Interviewer: The target is a transpeptidase from Candidatus Pelagibacterales: MILVNSKGWLIHNKKHYKCALGKKGITKNKREGDMCTPYGTYGLGPVFYRSDRVQIKTKLKKIEIKRGMAWCDNPKSKYYNKLIYTKRSKETLMRKDHLYDIVVFVKYNSTRVKKNKGSAIFIHIARKNYSPTKGCVALNVKNLKNLLNKINLKTKIKITF

The starting design is an 86-residue minibinder: GEELESLLEEADELLARIQEAMQKLWENWFKQDEEGDEDEESSEEESEQDEEWRELLEQLDELIKEFDKVIEKLEESEEEEKSFLQ

Structure prediction before any mutation:
Amino acid sequence: MILVNSKGWLIHNKKHYKCALGKKGITKNKREGDMCTPYGTYGLGPVFYRSDRVQIKTKLKKIEIKRGMAWCDNPKSKYYNKLIYTKRSKETLMRKDHLYDIVVFVKYNSTRVKKNKGSAIFIHIARKNYSPTKGCVALNVKNLKNLLNKINLKTKIKITF
Amino acid sequence: GEELESLLEEADELLARIQEAMQKLWENWFKQDEEGDEDEESSEEESEQDEEWRELLEQLDELIKEFDKVIEKLEESEEEEKSFLQ
């Protein structure tokens, strides 16, 4: 079990990792665009990664990020909250910065997708200053790699106040 | 010409197949996630799902490579046309 608290700590096996959370904190009633990290317990994976930039060791399923891979967050699309392939560069997972060099899918609003509850969130790489996210959980790259090496397919993330 | 039109049709078909492969890959992932079940994992079911996952990834990689080759040929044709007109 991974624990995340509202003070910006991710805890696993008694290790405390600093993390960034949504700018507006944690909510039990997440909606699209609310800038909040969703309260609850969620499964993890797959992991998307830049195989040209990083090596990871994990028991989770991995998908190499390819140009054209994107996450659809348009609630009007039949592909809402799903992995898609598109030529539109502004929706791509392949970013110029390093924030998406490792991206772990968090299974929020993903099994029975409800359009008013917002798109899925991720665990990704934090900025050096740990500036707030739009709802994702962010760790530095070293800690994220270590976390991925120690978790498995049954590991869940519990996000609490 | 006819060759350019044939390349455009091939690109469209490959894009549709890429999208379908990605959706199947996503659906395979959610089959492995049986939230609320505490049953023992069957090694045979896990092996079959892992093999399907690997096959879908290989198919996706192949389709993307083919698509990139078609796009490269299309870009070469466009550059040749522009060079000829200038």

Where do they meet?

Designer: Two binder helices lie across target strands and loops, from Y85 past P46 and F105 to L153. The structures and effects all come from prediction, with no binding measured.

Interviewer: Tell me whether the binder mutations L8D and F30E affect binding.

Designer: They seem to: predicted binding improves, making this mutant the working design. Position 8 has no steady contact either way. In helix 1, F30 lay against target F105 and S110, whereas E30 only grazes S110. Binder W29 gains F105, but hydrogen bonds to the backbone of target G45 and L83 disappear. The contacts don't clearly explain the gain.

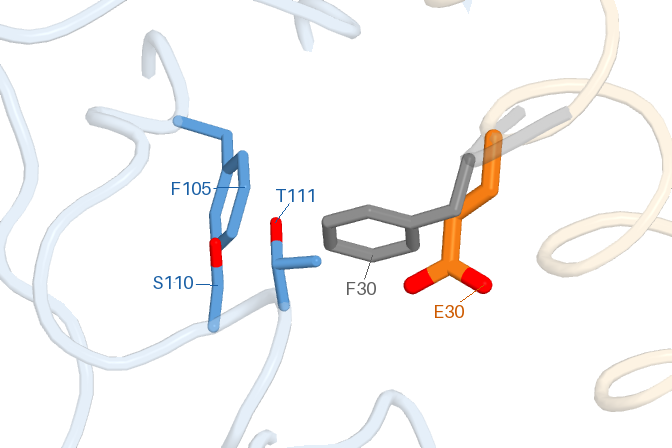
F30E near target F105 and S110, with the old side chain gray, the new one orange and target residues blue. In every panel, a dashed line is a polar contact in that particular model; the text follows the consensus of the predictions, so the two can differ.

Interviewer: If the working design acquires Q19I and I71F, which way does binding move?

Designer: Sharply downward, by prediction, with no reliable placement on the target. Q19 rested on target Y79 and I84 and hydrogen-bonded to the backbone of Y85. Isoleucine's side chain cannot make that bond, a plausible cause, although I71F, at a position without steady contact, may contribute.

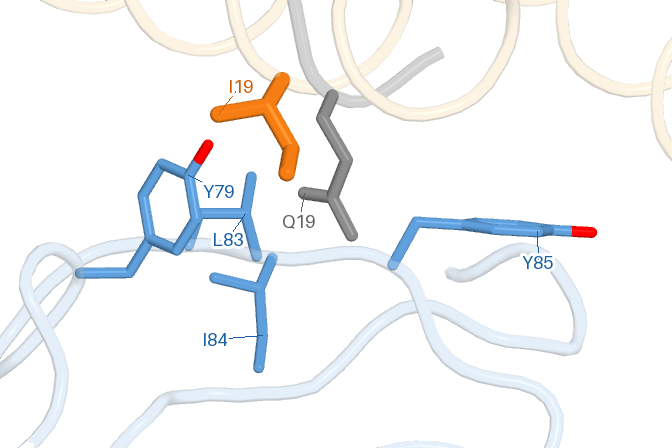
Q19I beside target Y79, I84 and Y85.

Interviewer: Does the Q32H, I64V mutant bind less or more avidly?

Designer: More avidly in the model, so both carry forward. Position 32 trades a faint touch on target K61 for one on L153. In helix 2, the smaller valine keeps isoleucine's contacts with target K66 and Y85. Binder Q19 adds a hydrogen bond to the backbone of target L83, which may help.

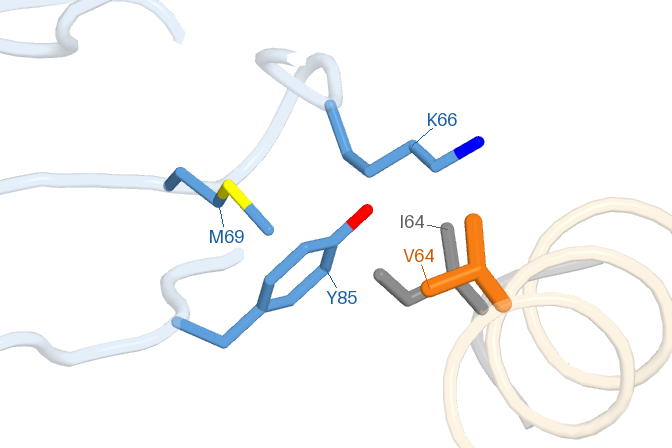
I64V beside target K66 and Y85.

Interviewer: Do E3L and W53F affect binding?

Designer: Predicted binding weakens greatly, and the pose becomes uncertain. E3 had no steady contact, while W53 in helix 2 lay against target K61 and I63. Phenylalanine's smaller ring may cover them less well.

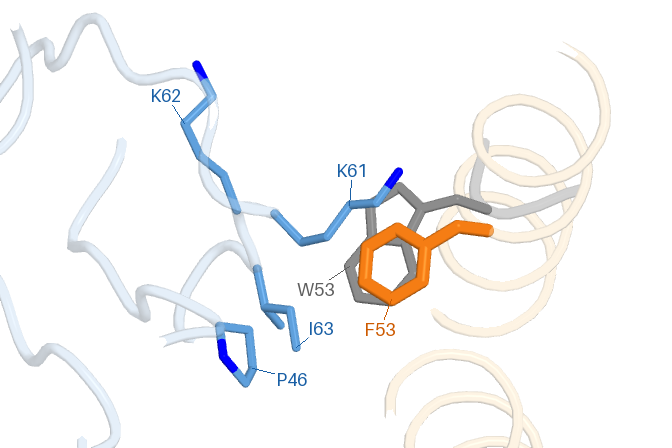
W53F near target K61 and I63.

Interviewer: Suppose we add I18F and W26L. Which direction?

Designer: Far downward, most likely; no trustworthy complex emerges. I18 touched target Y85, and W26 nestled against target P46, F48, W71 and F105. Leucine probably underfills that aromatic patch, though a bulkier residue at 18 could also interfere.

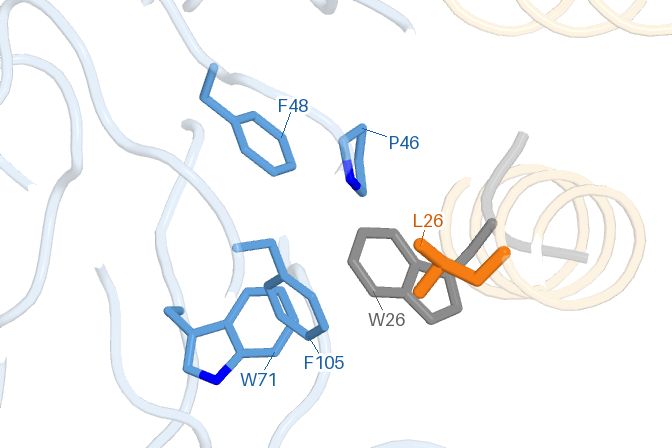
W26L among target P46, F48, W71 and F105.

Interviewer: Is binding less or more avid with E30L and L57W?

Designer: Much less avid, as predicted, without a dependable pose. E30 only brushed target S110, and L57 brushed target K62. Tryptophan might crowd the interface, but such faint contacts can't settle the cause.

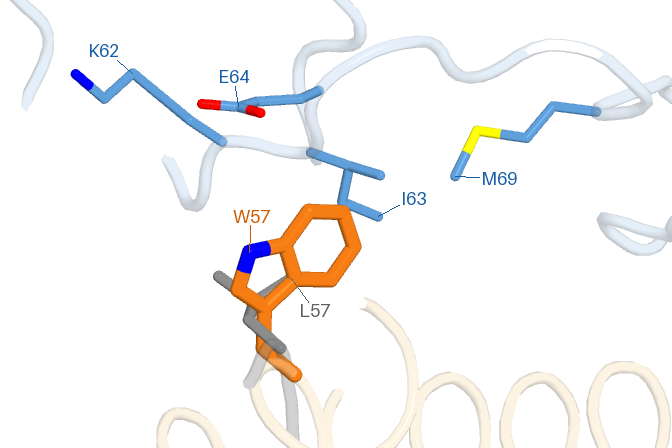
L57W near target K62, I63 and E64.

Interviewer: Tell me whether L15M and E30D make a difference.

Designer: They seem to: modelled binding weakens greatly. L15 contacted target Y85 and K87, while M15 reaches T86 and K87, leaving the tyrosine. The shorter D30 loses its light touch on target S110. Either loss could matter.

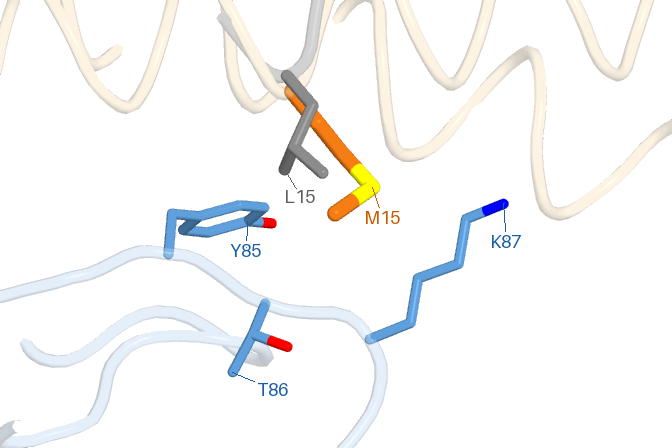
L15M beside target Y85, T86 and K87.

Interviewer: Where would D33Y and G36S move binding?

Designer: Upward, by prediction, and both join the working design. D33 formed a salt bridge with target K107. Y33 instead lies against target G43, K107 and L153, suggesting that a broad ring suits this surface better than a charge. G36 grazed target K154; S36 also grazes L153 and may help by favoring the helix.

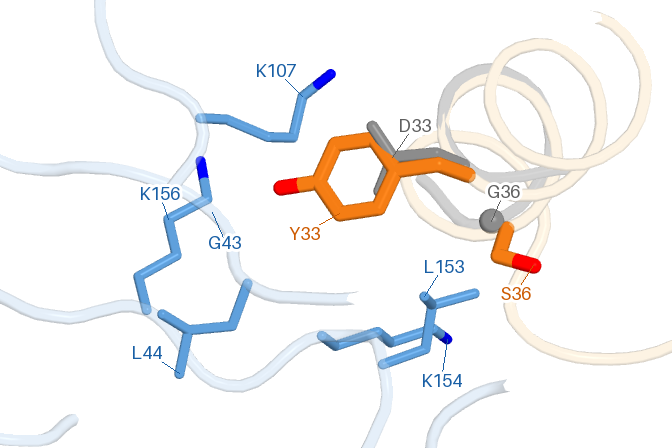
D33Y and G36S near target G43, K107, L153 and K154.

Interviewer: Does the Q23D, W26K mutant bind less or more avidly?

Designer: Far less avidly, the prediction says, and it finds no convincing position. Q23 only skimmed target K82. Lysine replaces W26's large ring with a flexible, charged chain at the target's aromatic patch. Both substitutions at 26 point toward keeping tryptophan, though neither comes alone.

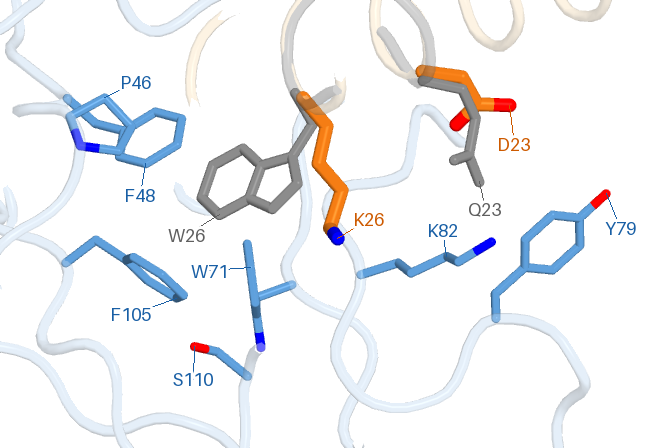
W26K and Q23D near target P46, F48, W71, K82 and F105.

Interviewer: Do H32F and F67A change binding?

Designer: Predicted binding weakens. F32 keeps histidine's contact with target L153 and adds K61, and binder D68 gains a salt bridge with target R67. But alanine in helix 2 loses F67's contacts with target Y85 and K87, which probably outweighs those gains.

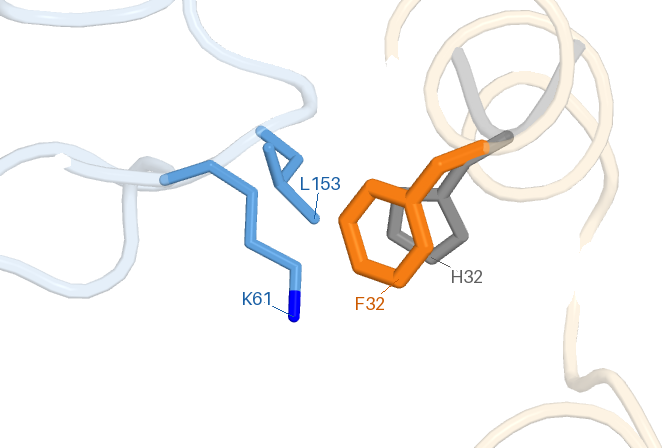
H32F beside target K61 and L153.

Interviewer: If the working design takes W53F and R54E, which way does it go?

Designer: Steeply downward in the model. F53 still meets target K61 and I63, and position 54 has no steady contact either way. Elsewhere, binder L15 loses target K87, and binder M22 loses target M69. Two setbacks involving W53F suggest that ring size matters, though the charge reversal at 54 may contribute.

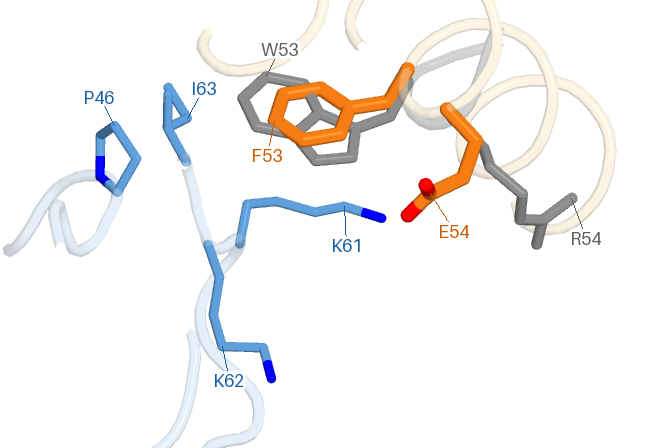
W53F and R54E, with target P46, K61 and I63.

Interviewer: Less or more avid with E30I and D68P?

Designer: Much less avid, by prediction, with no credible pose. E30 lightly touched target S110, and D68 lightly touched target Y85. Proline probably disrupts helix 2 near binder F67, so isoleucine's own effect is unclear.

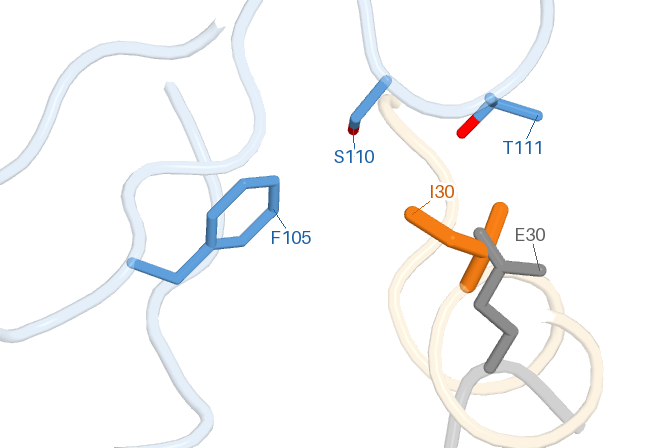
E30I near target F105 and S110.

Interviewer: Tell me whether D37E, D39G, E51K and R54Q affect binding.

Designer: They seem to: computed binding improves, and all four carry forward. D37, late in helix 1, grazed target K154; the longer glutamate forms a salt bridge with target K156. In the loop, position 39 loses its faint touch on K154, while 51 and 54 still make no steady contact. Binder S36 settles against target L153. The bridge is a plausible explanation, but it isn't isolated.

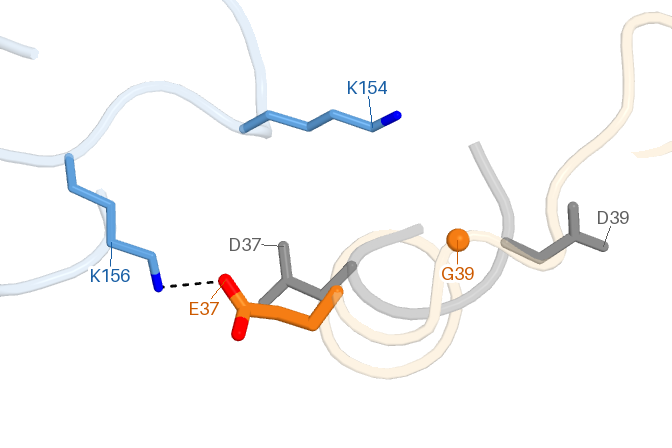
D37E and D39G near target K154 and K156.

Interviewer: Which direction would L15H and E35M take binding?

Designer: Probably nowhere; the prediction stays about flat, so neither is kept. H15 preserves leucine's contacts with target Y85 and K87 and adds a hydrogen bond to Y85's backbone. Binder Q19 gains target Y85 packing but loses Y79 and its bond to L83, perhaps cancelling the benefit. Position 35 has no steady contact either way.

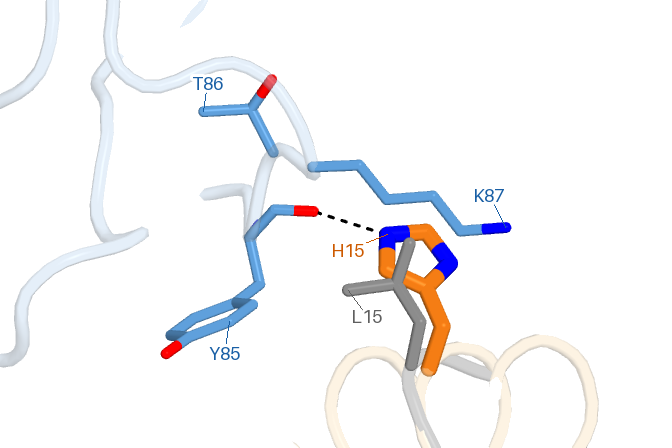
L15H beside target Y85 and K87.

Interviewer: Does the D8S, D61P, F67Q, D68N mutant bind less or more avidly?

Designer: Far less avidly, as modelled. Binder D61 sat near the like-charged target E64 but formed a salt bridge with K66. Proline keeps only packing there and may distort helix 2. Q67 merely grazes target Y85 and K87, where phenylalanine rested on Y85. S8 loses a faint touch on K87, and N68, like aspartate, skims Y85. Binder D12 and L15 also lose K87, and new hydrogen bonds to target L83 and G45 apparently don't compensate.

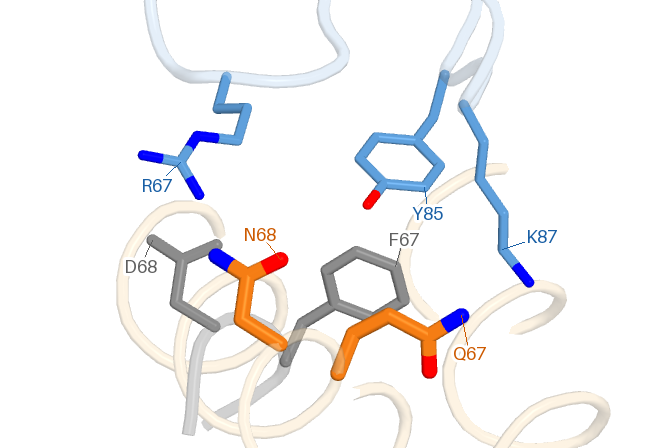
F67Q and D68N near target R67, Y85 and K87.

Interviewer: Which design comes out best?

Designer: The one carrying L8D, F30E, Q32H, D33Y, G36S, D37E, D39G, E51K, R54Q and I64V. It is predicted to bind far better than the start, with a confidently modelled interface: GEELESLDEEADELLARIQEAMQKLWENWEKHYEESEEGEESSEEESEQDKEWQELLEQLDELVKEFDKVIEKLEESEEEEKSFLQ

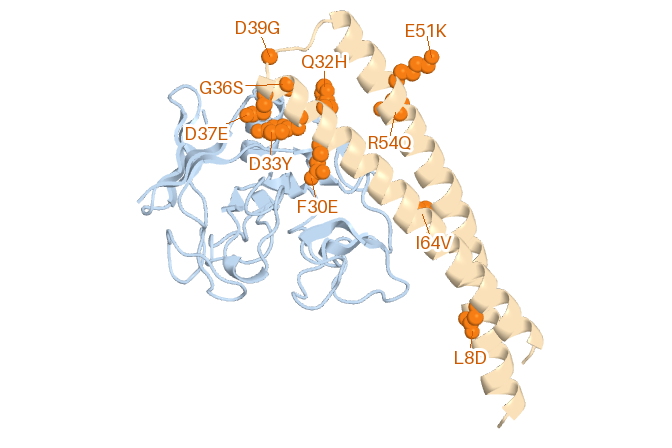
The final complex, with the target pale blue, the binder pale orange and side chains that differ from the start as orange spheres.

Interviewer: What does this target want from a binder?

Designer: The predictions favor large aromatics: binder W26 on target P46, F48, W71 and F105, W29 beside it, W53 on target K61 and I63, and Y33 between target G43, K107 and L153. Target Y85 is best surrounded by nonpolar binder residues L15, I18, M22, V64 and F67, with Q19 bonding to its backbone; histidine also seems tolerated at 15. Binder acids D12, E37, D50 and D61 pair with target K87, K156, K61 and K66, respectively.

Since mutations come in groups, individual effects remain inferences. The predictions disfavor shrinking the aromatics at 26, 53 and 67, making 19 nonpolar, and putting proline in helix 2.